Reshaping an antibody against a DUF5659 protein

The target was a DUF5659 domain-containing protein from Candidatus Uhrbacteria, possibly just one domain of it: MKNEIVKNSDLGVSACWLAKGGILERLEPIDHRRVAFVFQLEDWMKADEQRFWNDTLLINAKAYFSAIKELKLRLHASSGTTL

The starting binder was an antibody Fv: VH: EVQLVQSGGGLVQPGRSLRLSCTASGFTFSESEMSWVRQAPGKGLEWVGFIRNKGDNYTTEYAASVKGRFTISRDDSKSIAYLQMNSLKTEDTAVYYCTRDTWNSSYWGQGTLVTVSS VL: DVVMTQSPLSLPVTPGEPASISCRSSQSLLDEFDFNLLDWYLQKPGQSPQLLIYLSSRRSSGVPDRFSGSGSGTDFTLKISRVEAEDVGVYYCMQAIDESSYTFGPGTKVDIK

In silico complex, binder last:
């Protein structure tokens, strides 16, 4: 399953994946309120998700802040586009 | 074309049970969240609950007024959502709608009247 | 639960004139993504409800541009720029910030004078 993806609707985890160089493929609407962030699956992503929820994830603060802003920007832009 | 066709309503006595069905077509049912909303005669809309898809482990939520008495379930192989209503009370009398949201729309069934009366 | 109120509860209108409906919530509807999770629905006589506006200001598919939504936090407005006869019915706002207890406003009945 070479081209596997991983999805997450949580802003925090998704921003961590983006900040660490994860490749965001697309935004996938769940309903008119929620979106899933779709990433190319990489081996470190599931472990970092666990670290995030266990309060043990270390991340570059500026990279994380920039990732949050980028995800929000993409969300607001895509919600205005008919797909 | 998306369709939600409802069945299963009727007149029942207080304390009895009734199961409503909502048959879906025109979309990938197994990937969708399904909701129930009711409207008492001459009154406003009241959310009843929802059921998430398999990817979210079929989790459910219920309004406080029905929690413990109503159960939402689904059969993805048949594309049917169910509302099991137990211990019915007269205040449960309403038209019941099943609903499905998309990214920019909302689809509602035609409504099914449930009357709970002695 | 998040309590939703609407004003007015009854709104007689004249076709061709503007109309405005207010909705207020007991808690902020702003989510972590900076969206206001507020829907507007219309239930025309004898019909199932239909979605008009989502995320406080986005028009649902097929909704005419005479309908617009605005507001933020706890205070929201639905506007109809020029009312048409087909716009009669009951308008409901609904909050979706609390996924365990979605709630509707009491409704605003719009009818022709």
């Amino acid at each position: 399953m070479k081209n596997e993806i991983v999805k997450n609707s949580d802003l925090g985890v998704s921003a961590c994946w983006l900040a660490k160089g994860g490749i965001l493929e697309r935004l996938e609407p769940i309903d008119h309120r929620r979106v899933a962030f779709v990433f190319q699956l990489e081996d470190w992503m599931k472990a970092d998700e666990q670290r995030f929820w266990n309060d043990t994830l270390l991340i570059n603060a500026k990279a994380y802040f920039s990732a949050i802003k980028e995800l929000k920007l993409r969300l607001h832009a895509s919600s205005g586009t008919t797909l | 074309e998306v369709q939600l066709v409802q069945s299963g309503g009727g007149l029942v006595q207080p304390g009895r049970s009734l199961r409503l069905s909502c048959t879906a077509s025109g979309f990938t049912f197994s990937e969708s969240e399904m909701s129930w909303v009711r409207q008492a005669p001459g009154k406003g809309l009241e959310w009843v609950g929802f059921i998430r898809n398999k990817g979210d482990n079929y989790t459910t939520e219920y309004a406080a007024s029905v929690k413990g008495r109503f159960t939402i379930s689904r059969d993805d192989s048949k594309s049917i959502a169910y509302l099991q209503m137990n211990s019915l009370k007269t205040e449960d009398t309403a038209v019941y709608y099943c609903t499905r949201d998309t990214w920019n729309s909302s689809y509602w069934g035609q409504g099914t009247l449930v009357t709970v009366s002695s | 639960d998040v309590v939703m109120t609407q004003s007015p509860l009854s709104l007689p209108v004249t076709p061709g004139e503007p109309a405005s409906i207010s909705c207020r919530s007991s808690q902020s509807l702003l989510d972590e993504f900076d969206f206001n999770l507020l829907d507007w629905y219309l239930q025309k006589p004898g019909q199932s409800p239909q979605l008009l506006i989502y995320l406080s200001s986005r028009r649902s598919s097929g909704v005419p541009d005479r309908f617009s939504g605005s507001g933020s936090g706890t205070d929201f407005t639905l506007k109809i720029s020029r009312v048409e006869a087909e716009d009669v019915g009951v308008y409901y706002c609904m909050q979706a910030i609390d996924e365990s207890s979605y709630t509707f406003g009491p409704g605003t009945k719009v009818d022709i004078k």

The site had two parts. On one side, the target's Asp31, His32, Arg33 and Arg34 formed a charged turn between strands carrying Pro29 and Val35. On the other, its Leu11, Phe37 and Leu75 made a hydrophobic patch beside Lys72 and His76, covered by the antibody's CDR-L1.

Binder residues are marked heavy or light, all others belong to the target, and numbering runs sequentially along each chain. All structures and outcomes were computed, so experiments might disagree. Each mutant was built on and compared with the best design so far, called the template.

Light D31N was a predicted gain for binding and became the template. Neither the aspartate nor the asparagine made steady contact with the target from this CDR-L1 position, while light Asp39 stopped packing against His32. The contacts did not explain the gain.

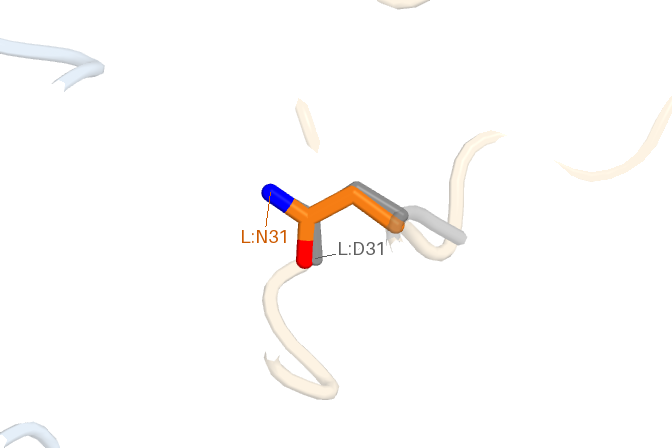
Light D31N, with the old side chain gray and the new one orange; target residues, blue in close-ups, were too distant to draw. Dashes in these pictures mark polar contacts in a single prediction; the text follows the consensus of the predictions, so the two can differ.

Heavy R52N with light Y54V, R58T and Y102F was predicted to bind far worse than the template, and yielded no reliable complex. Heavy Arg52 had sat near the like-charged Arg34, and light Tyr102 had only grazed Arg33. Light Tyr54 had rested on His32 and light Arg58 had hydrogen-bonded to Ser79, so shortening those two may have hurt.

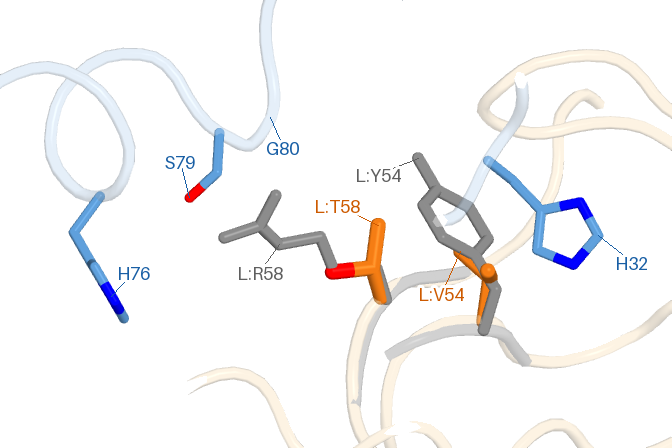
Light R58T and Y54V, overlaid on the template's pose, with target His32, His76, Ser79 and Gly80.

The binder bearing heavy W103S and light F35H, Y54R and R58T badly underperformed the template in the predictions and could not be placed with confidence. Polar side chains replaced heavy Trp103 on Pro29, light Phe35 on Leu75 and His76, and light Tyr54 on His32. Losing so much packing, along with the arginine bonded to Ser79, was probably too costly.

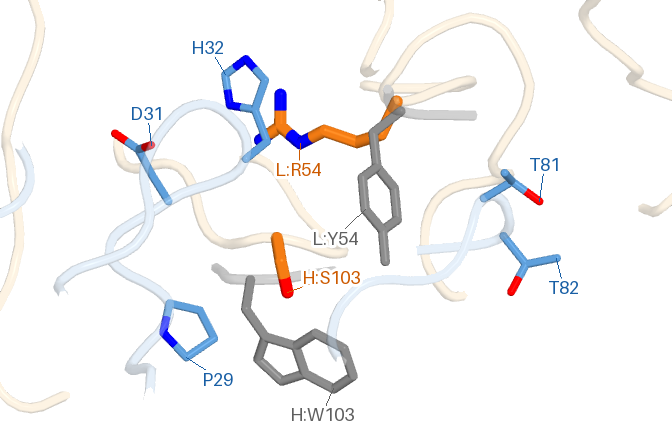
Heavy W103S and light Y54R with target Pro29, Asp31, His32, Thr81 and Thr82.

Heavy D101K compromised predicted affinity. This CDR-H3 aspartate had formed a salt bridge with Arg33. Lysine gave that up, though it still packed against His32 and added a backbone hydrogen bond to it. The binder shifted, heavy Asp56 replaced heavy Glu33 as the partner of Arg34, and heavy Trp103 left Pro29. In this setting, the new contacts apparently did not repay the old.

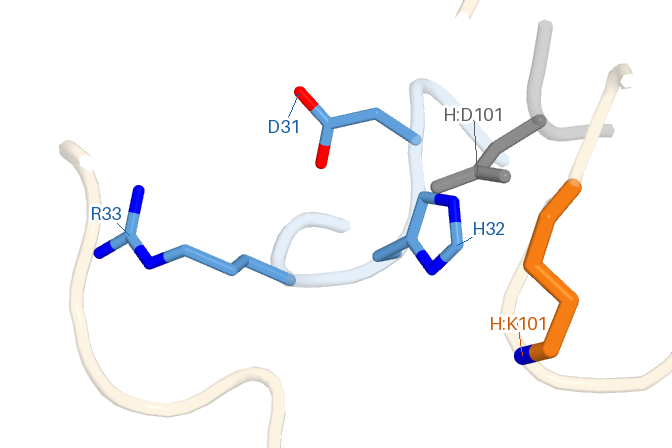
Heavy D101K with target Asp31, His32 and Arg33.

Heavy N104P and S105N with light F35G and Y54R were a large predicted loss, leaving the binding mode uncertain. The two heavy residues had only brushed His32. Glycine removed the ring covering Leu75 and His76, arginine replaced another against His32, and proline may have distorted CDR-H3. Any of these could have contributed.

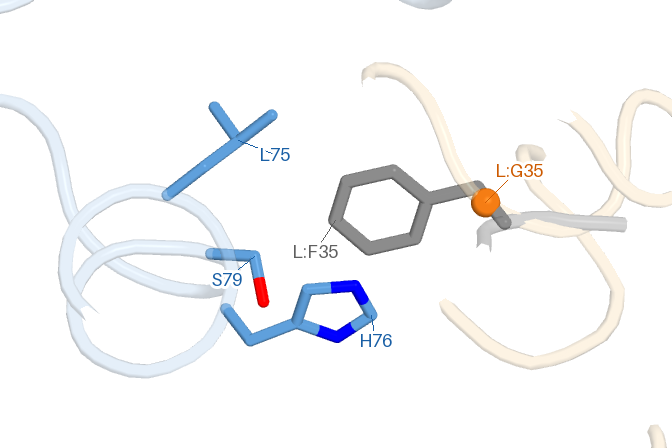
Light F35G, overlaid on the template's pose, with target Leu75, His76 and Ser79.

Set against the template, light F33I came out worse in modelled binding. The phenylalanine had touched Leu11, Phe37 and Leu75. Isoleucine kept both leucine contacts and the backbone hydrogen bond to His76, but did not reach Phe37. It branches close to the backbone, a shape that may have fitted this patch less well.

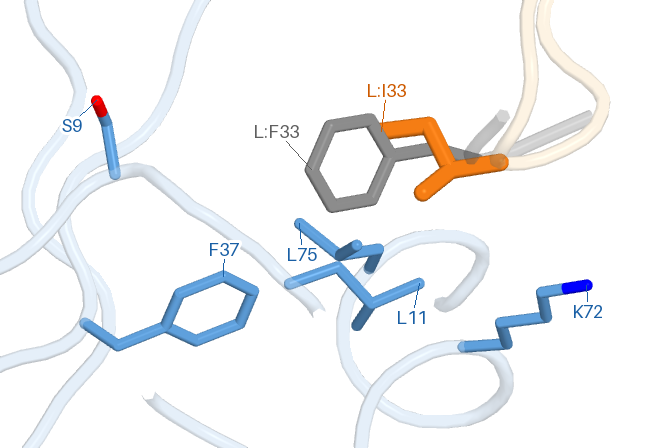
Light F33I with target Leu11, Phe37, Lys72 and Leu75.

The mutant carrying heavy E33Q and W103F with light F33Y and E99D fell far short of the template in predicted binding, and no dependable pose emerged. Glutamine removed the charge that had paired with Arg34, the ring on Pro29 shrank, and tyrosine brought a hydroxyl to the hydrophobic patch. Light Glu99 had scarcely touched Arg34. The effects could not be separated.

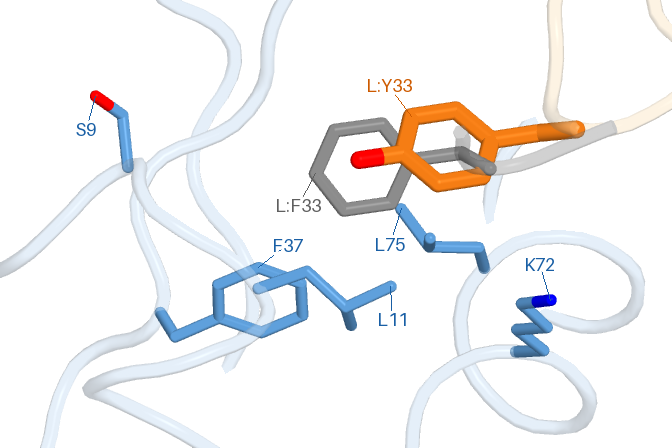
Light F33Y with target Leu11, Phe37, Lys72 and Leu75.

Heavy W103I with light F33L boosted predicted affinity, and both were carried forward. Heavy Ile103 stayed against Pro29 and added a backbone hydrogen bond with His32. Light Leu33 held Leu11, Leu75 and the bond to His76. Nearby, heavy Thr102 gained a hydrogen bond to His32 and light Asp34 settled against Lys72. Leucine missed Phe37 just as isoleucine had, so that contact seemed dispensable, although neither change could be credited alone.

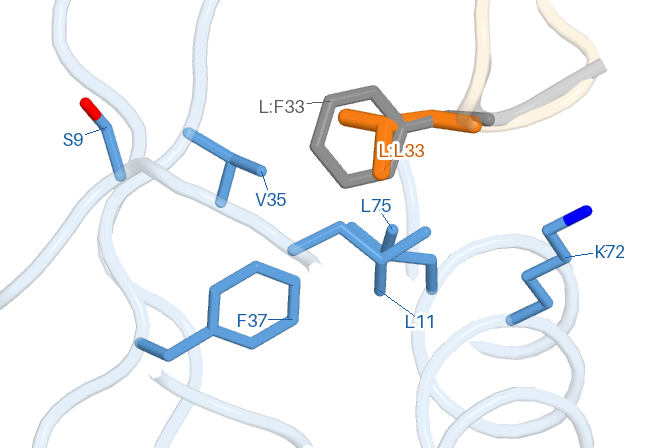
Light F33L with target Leu11, Val35, Phe37 and Leu75.

Heavy N53R and D101K with light F35L and Y102M were a computed gain and formed the new template. Heavy Arg53 reached Ile30, where asparagine had made no steady contact, despite lying near the positive Arg34. Light Leu35 still covered Leu75 and His76, and light Met102 packed against His32, whereas tyrosine had only skimmed Arg33.

The pose shifted too. Heavy Glu33 traded its salt bridge with Arg34 for packing against Asp31 and His32 and a hydrogen bond to the histidine, while heavy Thr102 lost its bonds there. Heavy Lys101 again exchanged the Arg33 salt bridge for a backbone bond with His32. Since that change had been unfavorable alone, its new surroundings may have accommodated it or outweighed its cost.

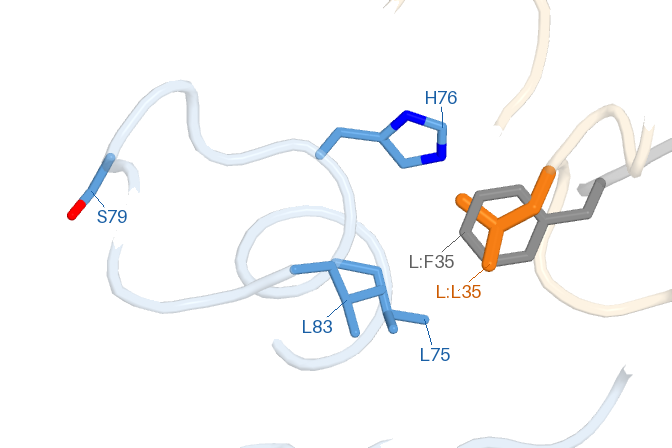
Light F35L with target Leu75, His76, Ser79 and Leu83.

Heavy F50Y with light L35Y, L55V and R58S was predicted to bind worse than this template. Both tyrosines preserved the earlier packing, the heavy one on His32 and the light one on Leu75 and His76. In CDR-L2, however, light Val55 lost Leu83, and light Ser58 gave up hydrogen bonds to the Leu75 and Leu83 backbones. Their shorter reach was a plausible cause.

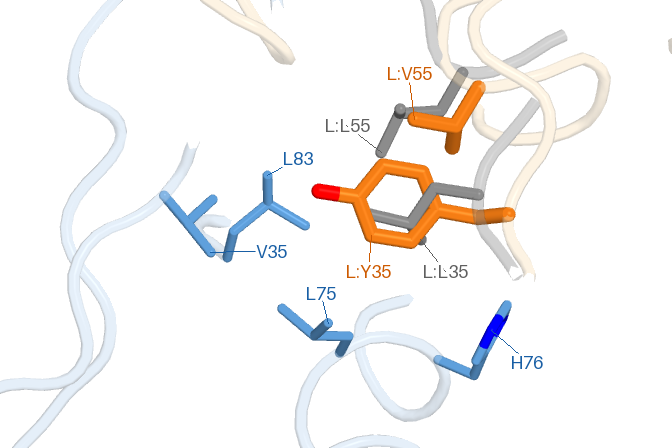
Light L35Y and L55V with target Val35, Leu75, His76 and Leu83.

The binder bearing heavy D56Q and light L35T greatly underperformed the template in the modelling and had no trustworthy placement. Heavy Asp56, though near the negative Asp31, had formed a salt bridge with Arg34 that neutral glutamine could not make. Threonine offered less hydrophobic surface to Leu75 and His76. Either or both may have mattered.

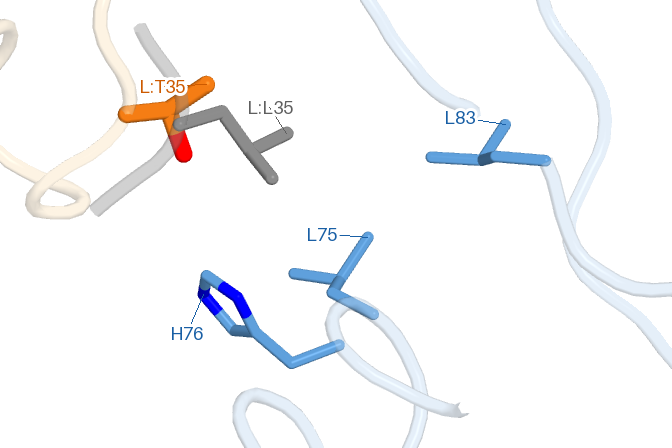
Light L35T, overlaid on the template's pose, with target Leu75, His76 and Leu83.

Heavy I103R with light E32D, D34P and I97M severely compromised predicted affinity. Heavy Arg103 reached the Leu75 backbone but lost isoleucine's packing against Arg33 and Arg34, perhaps through charge repulsion. Light Pro34 surrendered the salt bridge with Lys72 and the backbone bond to His76. Contacts at the other two positions changed little, but the binder moved and light Leu33 came off Leu11.

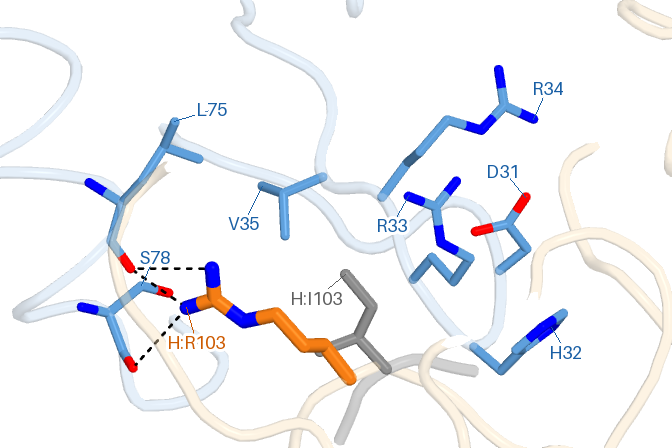
Heavy I103R with target Asp31, His32, Arg33, Arg34, Val35 and Leu75.

Light S56A was roughly neutral for predicted binding and was not kept. Neither serine nor alanine steadily touched the target from this CDR-L2 position, so the hydroxyl probably contributed little.

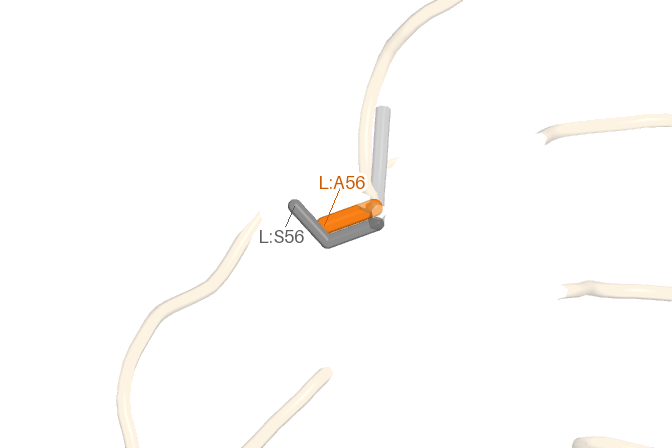
Light S56A, with no target residue near enough to draw.

Compared with the template, heavy T102E with light M102I was computed to bind far worse, with no convincing complex. Glutamate put a charge where threonine had lain against the nonpolar Pro29, and the shorter, branched isoleucine replaced a flexible methionine on His32. Either could have spoiled the fit around the turn.

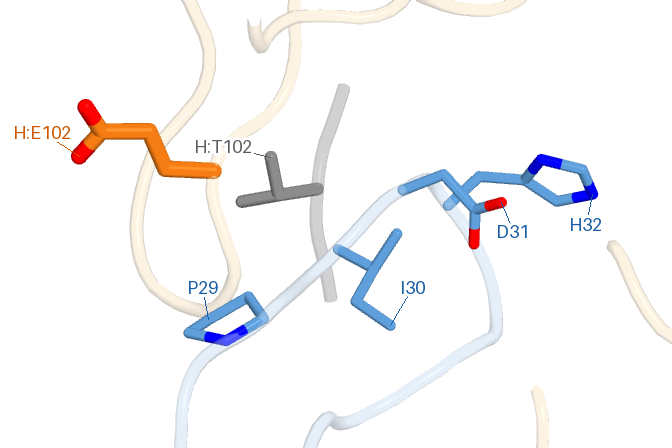
Heavy T102E, overlaid on the template's pose, with target Pro29, Ile30, Asp31 and His32.

The binder bearing heavy E31D was predicted to perform much like the template, which stayed in place. Both acids only grazed Ile30 from CDR-H1, so side-chain length seemed to matter little.

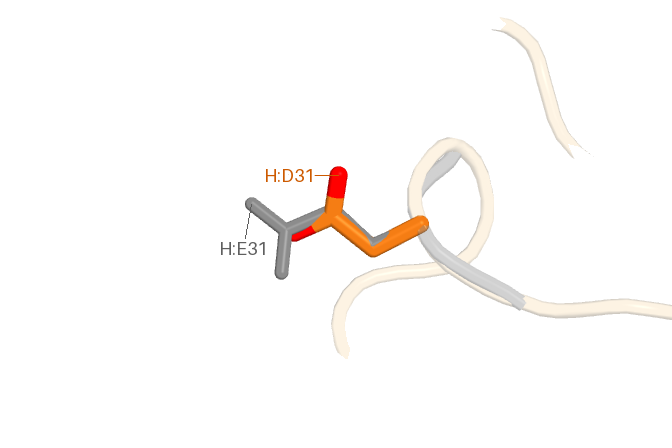
Heavy E31D, with no target residue near enough to draw.

Heavy F50Y with light E99W sharply reduced expected affinity and left the pose unresolved. Heavy Phe50 had packed against His32, and light Glu99 against Arg33. Replacing an acid beside that arginine with bulky tryptophan may have been costly, but F50Y appeared only in losing mutants and could not be cleared.

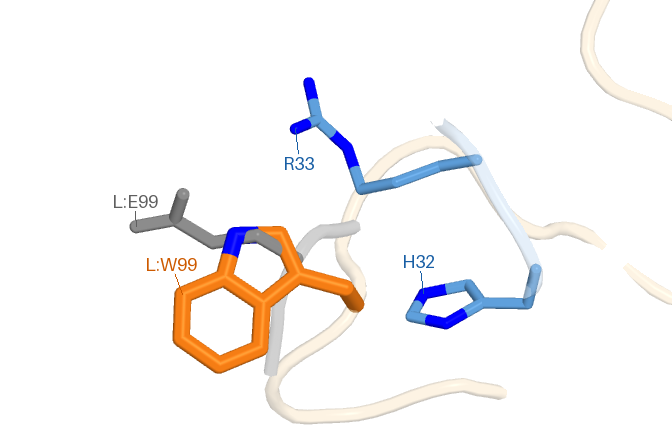
Light E99W, overlaid on the template's pose, with target His32 and Arg33.

The best design carried heavy N53R, D101K and W103I with light D31N, F33L, F35L and Y102M. It had a confidently modelled interface and was predicted to bind far better than the start: VH: EVQLVQSGGGLVQPGRSLRLSCTASGFTFSESEMSWVRQAPGKGLEWVGFIRRKGDNYTTEYAASVKGRFTISRDDSKSIAYLQMNSLKTEDTAVYYCTRKTINSSYWGQGTLVTVSS VL: DVVMTQSPLSLPVTPGEPASISCRSSQSLLNELDLNLLDWYLQKPGQSPQLLIYLSSRRSSGVPDRFSGSGSGTDFTLKISRVEAEDVGVYYCMQAIDESSMTFGPGTKVDIK

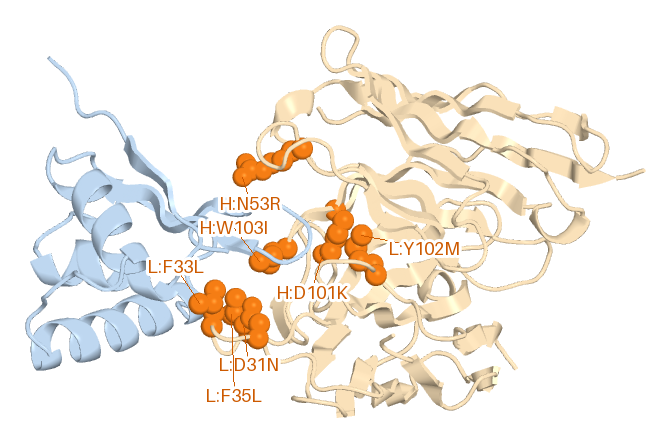
The final complex, with the target pale blue, the binder pale orange and side chains that differ from the start as orange spheres.

The predictions favored a binder that surrounded the target's His32. Heavy Phe50 and Lys101 and light Ala96 and Met102 packed against it, while heavy Glu33 and the backbones of heavy Lys101 and light Asp98 supplied hydrogen bonds. Around it, they favored uncharged heavy Thr102 and Ile103 against Pro29 and the stretch from Arg33 to Val35, a long heavy Arg53 reaching Ile30, and acidic heavy Asp56 and light Glu99 beside the target's arginines.

On the helical side, they favored leucines at light 33 and 35 over Leu11, Leu75 and His76, an acid at light 34 for Lys72, and enough reach at light 55 and 58 to hold Leu83. They disfavored isoleucine at light 33, and mutants that included small or polar residues at light 35, charges at heavy 102 or 103, loss of light Tyr54, or loss of the acids facing Lys72, Arg34 and, from light 99, Arg33. Most of these preferences came from combined changes, so they were firmer for the groups than for any one residue.